# Recognition of a Deinococcus DUF2384 protein by an antibody Fv

A tyrosine stands on the last helix of the DUF2384 domain-containing protein from Deinococcus, offering both an aromatic face and a hydrogen-bonding hydroxyl. This protein is the target, and the binder is an antibody Fv. All structures here are predicted, and every binding outcome is computed from them rather than measured.

Target sequence: MNAHAHSQQPQAPRADLARILETEDYSLENIEAVALSLGGRQGADHFLNKRFPELGGRTPEEAVNDGDGEGVMYFLLRF

Starting design: VH: QVQLQQPGAELVKPGASVKLSCKASGYTFLIDFMHWVKQRPGHGLEWIGEILPFLSKSNYNEKIQKKATLTADKSSSTAFMQLSSLTSEDSAVYYCARWQRRDYSIVWGAGTTVTVSS VL: DILLTQSPAILSVSPGERVSFSCRASQSADDYLHWYQQRTNGSPRLLIKYTYDLDSGIPSRFSGSGSGTDFTLSINSVESEDIANYYCQQEFGMTTTFGSGTKLEIK

In silico complex, binder last:
């Protein structure tokens, strides 16, 4: 996605986002919660339903099921 | 707003290790990537790697010999890069930098000049 | 990794001339491409972020264009203080890389 906007409001992480990340619980449920916090329902649905080269061509769910939930969270936080 | 503070210089002996610091302020340290960049005198910019402090997870440039170990202290909002087994090839300016897509922000520290004395 | 090729290695122009710097990516970097100026003995100075966005305090004679694999930094009227090396950077995907740089010389 091209970033042509003049500005975007920065968002500080929420307390529940920090709490989720501190538990080191990289379940699909927690990944979805983080994605919702960063990009809303539409952004989260786009992320969760897409295959990414960065995930080896997998969806986030497939990667989590393979045991790579930490990798999915790492990739998600890049956005 | 966002500031990255680095010490100006480090003088070290060949074969030793050094730990460089980068103190962050004015943004959320834990969930933003911190990057490290090396520049030898007369050379271009070389990405060393990144750390995501919250996960204590690092990713390194696989095209160069690994000299660096990246860590972070969450309580002090400080990122660290330890350089090991130093030689004259490691004499360089080392920058920490933050670039984050979600806020379109790019910030660099002033750099630390590491001199490996012979 | 996305390799960045900058050409030419050296540009030599007269004051007031227009100059363009080329950065080509080995695969798409989308618009996650940034440009830096570095004067002799200086630190890198961000000029353009995200292909088009002039950083705060950078003179309007600098501009960026391109997308995907072909990116251009332009100075529409070169001034003597523009003598420097110019680097492109991509931060698409999981890694970042820098181009090898283009040196701008003033005749």
């Amino acid at each position: 996605m091209n970033a042509h906007a003049h500005s975007q409001q920065p968002q500080a992480p929420r307390a529940d986002l920090a709490r989720i990340l501190e538990t080191e619980d990289y379940s699909l449920e927690n990944i979805e919660a983080v994605a919702l916090s960063l990009g809303g329902r539409q952004g989260a649905d786009h992320f969760l339903n897409k295959r990414f080269p960065e995930l080896g061509g997998r969806t986030p769910e497939e990667a989590v099921n393979d045991g790579d939930g930490e990798g999915v969270m790492y990739f998600l936080l890049r956005f | 707003q966002v500031q990255l503070q680095q010490p100006g210089a480090e003088l070290v002996k060949p074969g030793a290790s050094v730990k460089l610091s980068c103190k962050a302020s004015g943004y959320t340290f834990l969930i933003d990537f911190m990057h490290w960049v090396k520049q030898r005198p007369g050379h271009g910019l070389e990405w060393i790697g990144e750390i995501l402090p919250f996960l204590s997870k690092s990713n390194y440039n696989e095209k160069i010999q690994k000299k660096a170990t990246l860590t972070a202290d969450k309580s002090s909002s400080t990122a660290f890069m330890q350089l090991s087994s130093l030689t004259s090839e490691d004499s360089a300016v080392y920058y920490c930098a933050r670039w984050q897509r979600r806020d379109y922000s790019i910030v660099w520290g002033a750099g630390t000049t590491v001199t490996v004395s012979s | 990794d996305i390799l960045l090729t900058q050409s030419p290695a050296i540009l030599s122009v007269s004051p007031g001339e227009r100059v363009s710097f080329s950065c080509r990516a080995s695969q798409s970097a989308d618009d996650y491409l940034h440009w830096y100026q570095q004067r002799t003995n200086g630190s890198p100075r961000l000029l353009i972020k995200y292909t088009y966005d002039l950083d705060s305090g950078i003179p309007s004679r600098f501009s960026g264009s391109g997308s995907g694999t072909d990116f251009t930094l332009s100075i529409n009227s070169v001034e003597s203080e523009d003598i420097a090396n110019y680097y492109c950077q991509q931060e698409f995907g999981m890694t970042t890389t820098f181009g090898s740089g283009t040196k701008l010389e003033i005749k």

Numbering runs sequentially along each chain. Binder residues carry the label VH or VL, and unlabelled residues belong to the target. Initially, VH Phe33 and CDR-H2 surround that tyrosine, Tyr74, while VH Glu50 hydrogen-bonds to it and forms a salt bridge with Arg78. Each design is compared with the best so far, called the working design.

## VH L55M and K57R

In the presence of VH L55M and K57R, predicted binding appears unaffected. In CDR-H2, VH Leu55 meets only Tyr74, whereas the longer methionine also reaches Tyr26, Glu70 and Met73. VH Arg57 lies against Tyr74 as the lysine does. The pose shifts and VH Gln100 loses its hydrogen bond to the Arg78 backbone, perhaps offsetting the gain. Neither edit is kept.

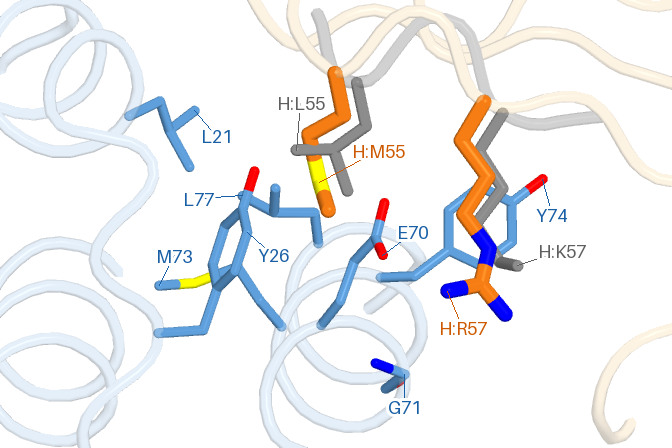
VH L55M and K57R near Tyr26, Met73 and Tyr74, with old side chains gray, new ones orange and target residues blue. The close-ups each come from a single predicted structure, whose polar contacts are dashed; the text counts only contacts that most of the models share.

## VH F54L and L55M, VL D53I

The variant with VH F54L, VH L55M and VL D53I should, by prediction, bind more tightly than the working design. VH Leu54 retains the phenylalanine's contact with Leu21 but gives up Glu22. VH Met55 spreads across Leu21, Tyr26, Met73, Tyr74 and Leu77, a greasy surface that plausibly suits a flexible, nonpolar chain. VL residue 53 makes no stable contact in either form. All three edits carry forward, their contributions unseparated.

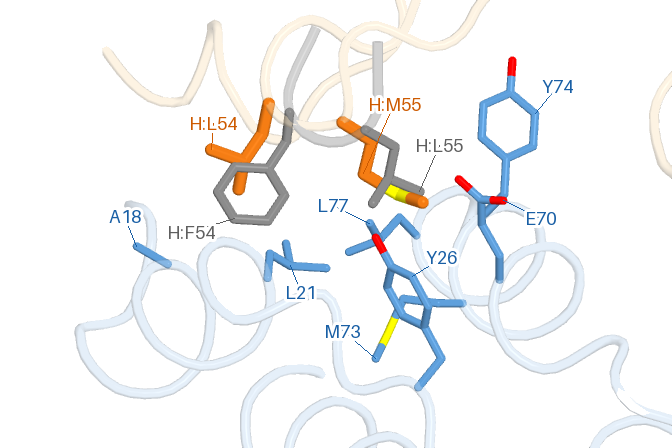
VH F54L and L55M beside Leu21, Tyr26, Met73, Tyr74 and Leu77.

## VH S58N, VL G93L

With VH S58N and VL G93L installed, the binder is predicted to be equivalent. VH residue 58 only grazes Tyr74, before and after. In CDR-L3, the backbone hydrogen bond from VL Gly93 to Glu54 gives way to leucine packing against that residue in a shifted pose, apparently an even exchange. The working design stands.

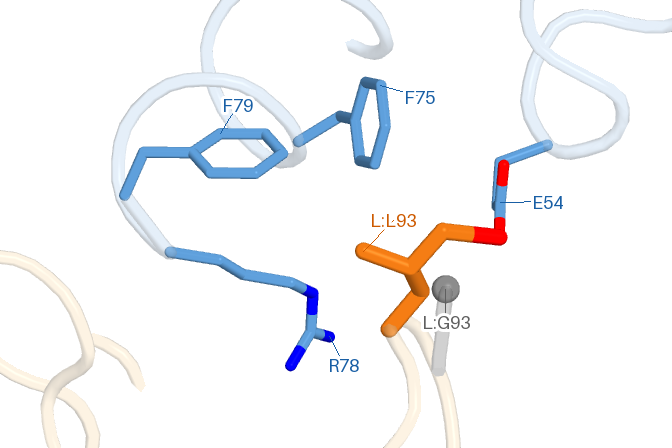
VL G93L near Glu54, Phe75 and Arg78.

## VH F33I and D103S, VL Y32V

For VH F33I, VH D103S and VL Y32V, the computed verdict is that binding deteriorates. The CDR-H1 ring of VH Phe33 spans Tyr74, Leu77 and Arg78, but the smaller isoleucine misses Leu77. VH Gln100 also loses its bonds to the backbone of Leu77 and Arg78. VL Val32 forfeits a slight touch on Phe79, and VH residue 103 stays unengaged. Thinner coverage of the helix is a likely cause, and the edits are dropped.

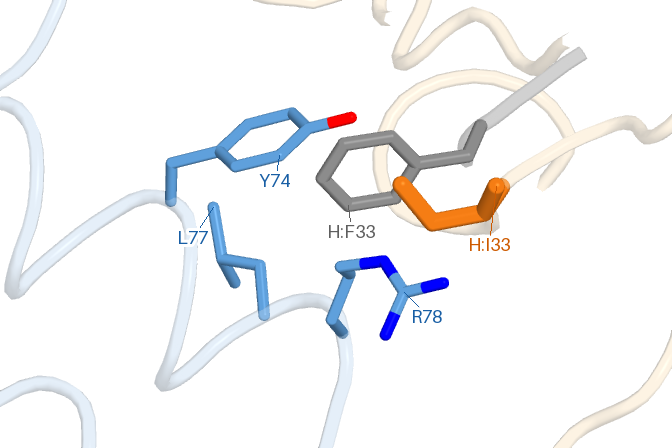
VH F33I facing Tyr74, Leu77 and Arg78.

## VH Y104H, VL F92L and M94E

With VH Y104H, VL F92L and VL M94E, modelled binding deteriorates relative to the working design. VL Met94 nestles among Glu54, Tyr74, Phe75 and Arg78, while glutamate retains only a backbone hydrogen bond to Arg78. A carboxylate probably fits poorly between aromatic rings and another acid. The other edits remove faint contacts with His4 and Glu54, and the shifted pose breaks the bond from VH Glu50 to Tyr74. Nothing is retained.

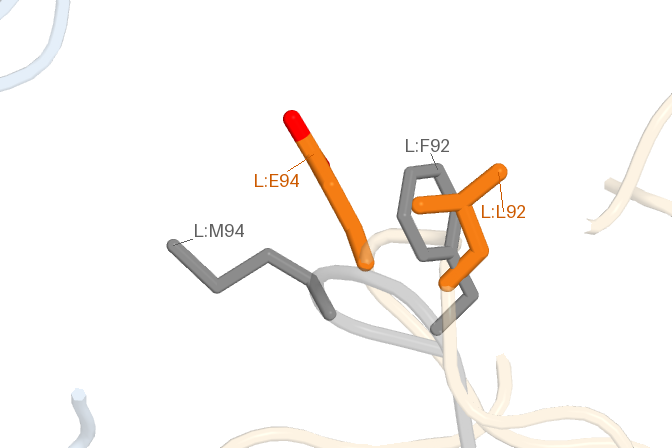
VL M94E and F92L, with the old binder laid onto the new pose and no target residue close enough to draw.

## VH K57R and R102L

Following VH K57R and R102L, predicted binding is reduced. In CDR-H3, VH Arg102 rests against Leu38 and Phe79 and hydrogen-bonds to the backbone of Leu77 and Phe79. Leucine merely brushes Pro10 and Arg14 as the pose moves, while VH residue 57 stays on Tyr74. The loop seems to release the target's C-terminus without finding another foothold, and both edits are discarded.

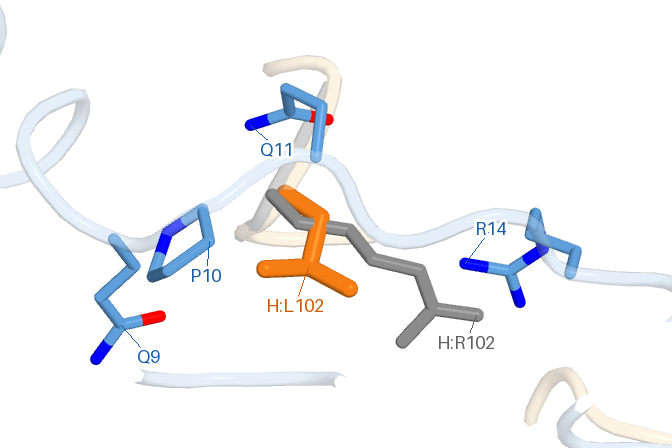
VH R102L near Pro10 and Arg14, with the old binder laid onto the new pose.

## VH K57R and D103S

In the presence of VH K57R and D103S, binding appears diminished in the model. VH residue 57 still meets Tyr74, and VH residue 103 has no stable partner either way, so the edited side chains explain little. The pose shifts, separating VH Met55 from Leu21 and costing VH Gln100 both backbone bonds. The working design is unchanged.

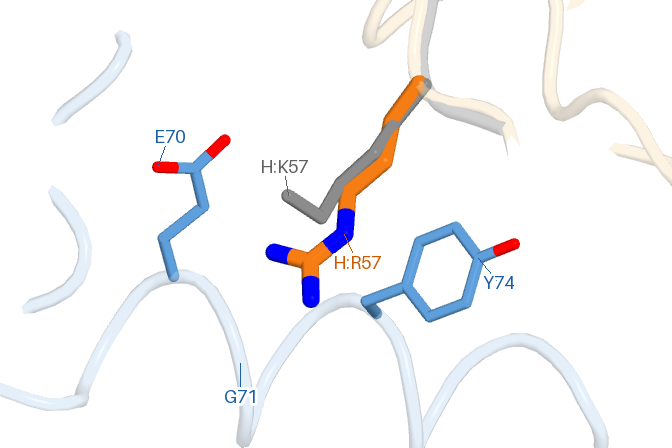
VH K57R beside Glu70 and Tyr74.

## VH I31R and L52I

The VH I31R and L52I variant is expected to bind less tightly. In CDR-H1, arginine trades the isoleucine's contact with Pro13 for Leu17, bringing charge to a nonpolar spot. In CDR-H2, VH Ile52 keeps Tyr74 but loses Leu77, perhaps because it branches closer to the backbone than leucine. The VH Gln100 bonds disappear too, and neither edit survives.

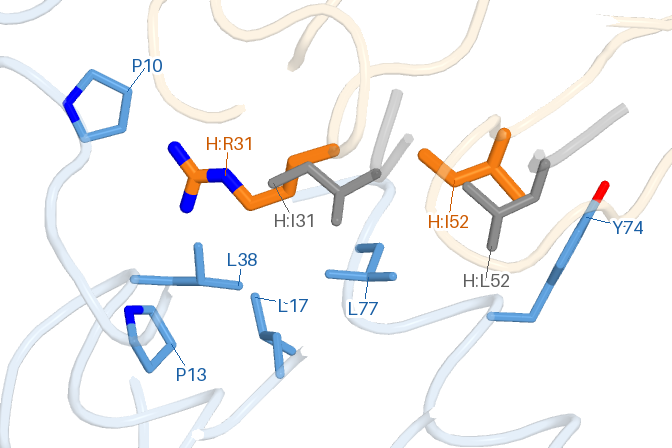
VH I31R and L52I with Pro13, Leu17, Tyr74 and Leu77.

## VH I31L and Y104F

With VH I31L and Y104F installed, the prediction is an inferior binder. VH Leu31 leaves Pro13 and only skims Arg14 and Leu17 in a shifted pose, while VH Phe104 loses the tyrosine's marginal contact with His4. Since leucine and isoleucine are equal in size, shape may matter at VH position 31. Both edits are set aside.

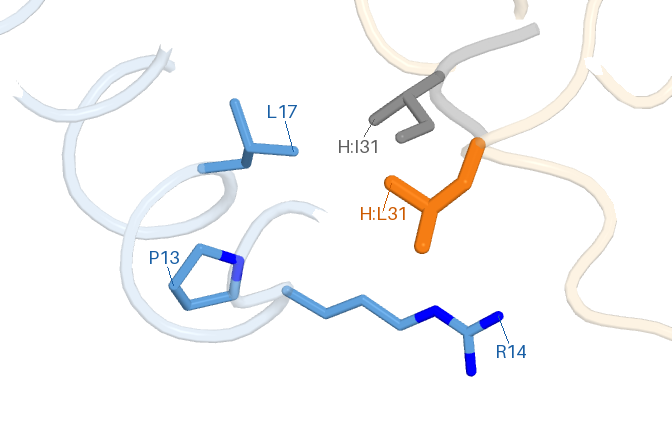
VH I31L near Pro13, Arg14 and Leu17.

## VH T28V, VL D30L and F92Y

For VH T28V, VL D30L and VL F92Y, the modelled result is that binding deteriorates sharply. VH Thr28 sits against Pro13, whereas valine just grazes Arg14. Neither new VL side chain holds the target. The pose moves, with VH Met55 leaving Leu21 and VH Gln100 losing its bonds, but these changes hardly explain so large a fall. None is adopted.

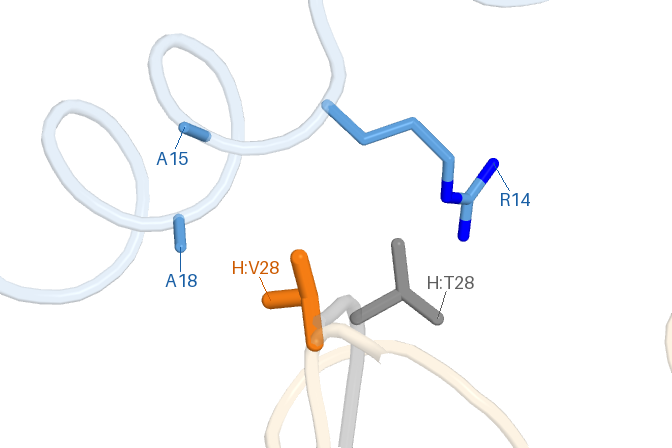
VH T28V near Arg14 and Ala18, with the old binder laid onto the new pose.

## VH T28S and R102P

With VH T28S and R102P, computed binding deteriorates against the working design. Serine lacks the threonine's methyl group and loses Pro13. Proline, which has no backbone NH and restricts loop shape, surrenders all the contacts of VH Arg102 for a light touch on His4. In the shifted pose VH Arg101 bonds to the Arg78 backbone, apparently too little compensation. The pair is dropped.

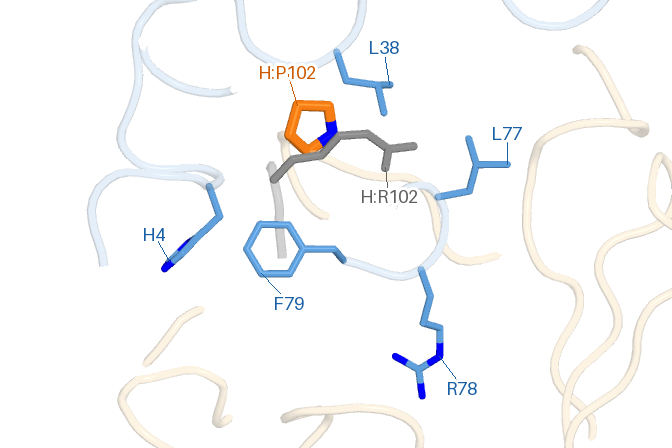
VH R102P with His4, Leu38, Leu77 and Phe79.

## VH F33S, R101H and Y104F

Following VH F33S, R101H and Y104F, predicted binding is greatly reduced. The complex cannot be placed reliably, so the new contacts are unknown. The edits remove the ring covering Tyr74, Leu77 and Arg78, the arginine lying along Arg78 and Phe79, and a tyrosine hydroxyl at the periphery. Serine probably leaves a gap, though blame cannot be apportioned. The working design remains.

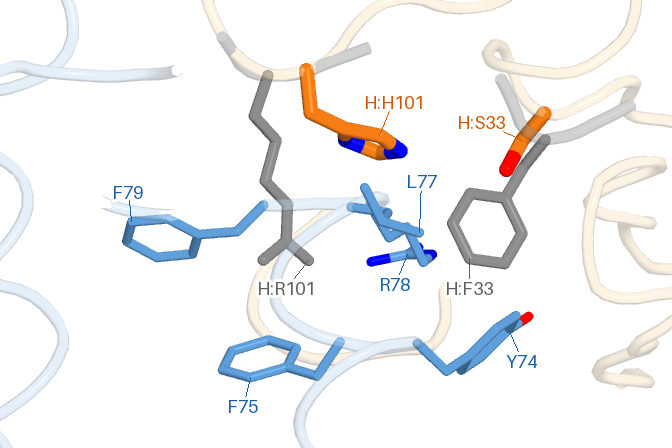
VH F33S and R101H with Tyr74, Leu77, Arg78 and Phe79.

## VH L52H and Y104K

In the presence of VH L52H and Y104K, predicted binding appears enhanced. VH His52 keeps Leu77 and relinquishes Tyr74, while VH Lys104 has no stable contact. The gains lie nearby: VH Glu50 settles against Tyr74, VH Leu54 against Ala18 and VH Lys57 against Glu70. The flat imidazole may let CDR-H2 seat more closely, although its effect is not isolated. Both edits join the working design.

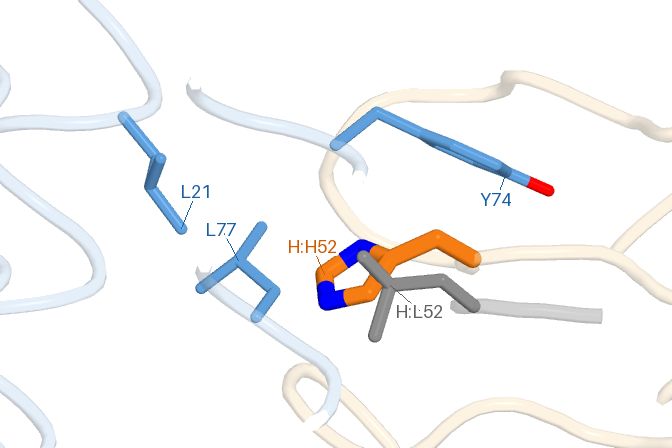
VH L52H among Leu21, Tyr74 and Leu77.

## VH I31F and F33L, VL F92P

The variant with VH I31F, VH F33L and VL F92P is predicted to bind far less tightly. VH Ile31 now contacts Leu17, and phenylalanine adds Ala18 and Leu21. However, VH Leu33 loses Leu77, as isoleucine does there, and VL Pro92 loses a faint contact with Glu54. A new salt bridge from VH Lys57 to Glu70 and new CDR-L3 bonds to Arg78 bring no rescue. The missing ring or a constrained CDR-L3 may be responsible, and all three edits are rejected.

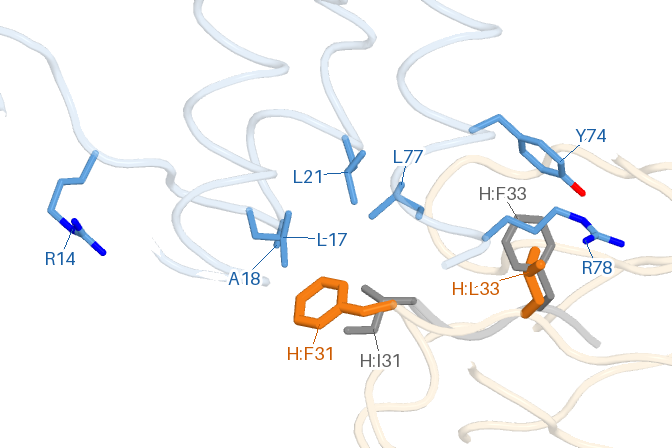
VH I31F and F33L with Leu17, Leu21, Tyr74, Leu77 and Arg78.

## VH I31S and L54F, VL G93D

With VH I31S, VH L54F and VL G93D installed, the binder is expected to be markedly inferior. Small, polar VH Ser31 abandons Leu17, while VH Phe54 meets the same Ala18 and Leu21 as leucine. VL Asp93 loses the glycine's slight contact with Arg78 and stays near Glu54. Lost nonpolar contact and repulsion between acids are both plausible causes. The edits are not kept.

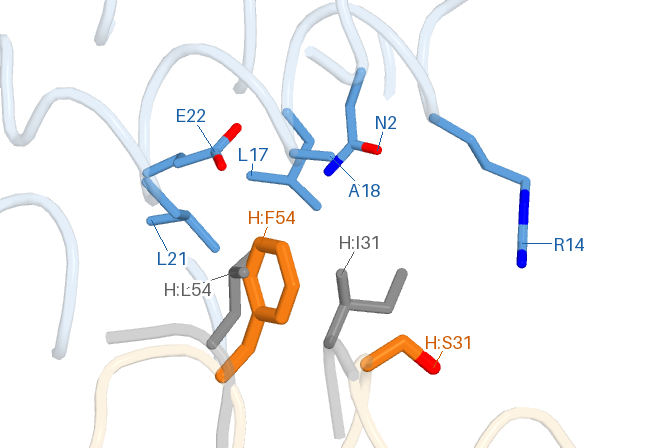
VH I31S and L54F near Leu17, Ala18 and Leu21.

## VH R102F, VL Y32F

For VH R102F and VL Y32F, the prediction is that binding deteriorates steeply. VH Phe102 keeps Leu38 and exchanges Phe79 for Arg14 and Leu17, while VL Phe32 goes from grazing Phe79 to lying against it and His4. The pose shifts, parting VH Ile31 from Leu17, VH Glu50 from its packing against Tyr74, and VH His52 from Leu77. These losses may outweigh the gains, and the working design stands.

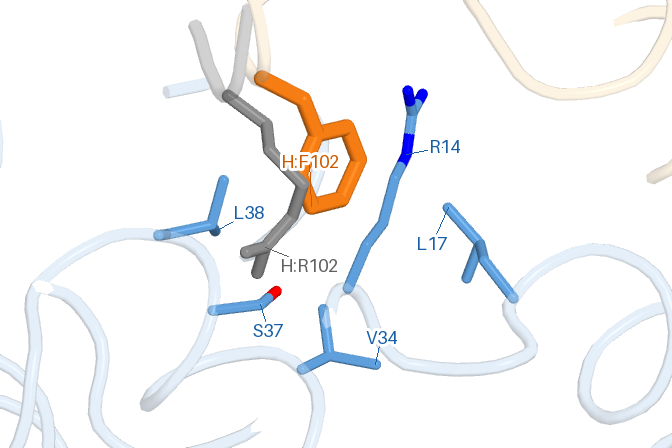
VH R102F near Arg14, Leu17 and Leu38, with the old binder laid onto the new pose.

## VH R101V and R102F

With VH R101V and R102F, predicted binding improves over the working design. Valine exchanges the arginine's Phe79 contact for Leu38 and Leu77. In a shifted pose, VH Phe102 extends from Leu38 to Pro13, Arg14, Leu17 and Ser37, and VH Asp103 gains a salt bridge with Arg14. Because VH R102F also occurs in the preceding design, its value seems to depend on context: a compact neighbor may help the ring seat, or VL Y32F may have hindered it. Both edits are kept.

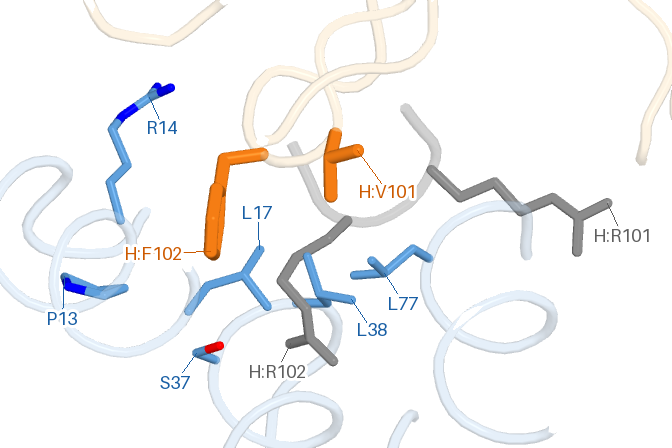
VH R101V and R102F among Arg14, Leu17, Leu38 and Leu77, with the old binder laid onto the new pose.

## The resulting design

The best design combines VH L52H, F54L, L55M, R101V, R102F and Y104K with VL D53I. Its interface is modelled confidently, and its predicted binding far exceeds that of the start.

Final sequence: VH: QVQLQQPGAELVKPGASVKLSCKASGYTFLIDFMHWVKQRPGHGLEWIGEIHPLMSKSNYNEKIQKKATLTADKSSSTAFMQLSSLTSEDSAVYYCARWQVFDKSIVWGAGTTVTVSS VL: DILLTQSPAILSVSPGERVSFSCRASQSADDYLHWYQQRTNGSPRLLIKYTYILDSGIPSRFSGSGSGTDFTLSINSVESEDIANYYCQQEFGMTTTFGSGTKLEIK

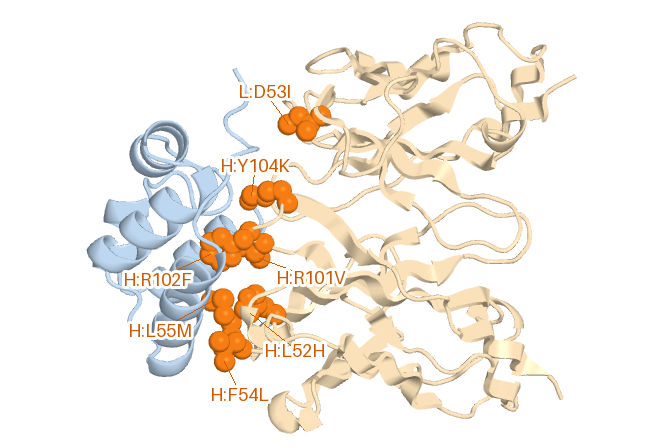
The final complex, with the target pale blue, the binder pale orange and side chains that differ from the start as orange spheres.

## What the target asks of a binder

The predictions favor close coverage of Tyr74, Leu77 and Arg78. That means an aromatic ring at VH 33, an acid at VH 50 to engage Tyr74 and Arg78, histidine at VH 52, and flexible methionines at VH 55 and VL 94. Toward the target's N-terminus, they favor VH Ile31 and VH Leu54 along the helix bearing Leu17, Ala18 and Leu21. In CDR-H3, they favor valine and phenylalanine together at VH 101 and 102 around Leu38, with VH Asp103 available to Arg14.

Designs fare worse in prediction when they shrink VH Phe33, replace VH Ile31, put acids at VL 93 or 94 near Glu54, or remove VH Arg102 without the accompanying valine. These edits all come in combinations, so the lessons for single positions remain inferences, and added contacts alone do not guarantee better predicted binding.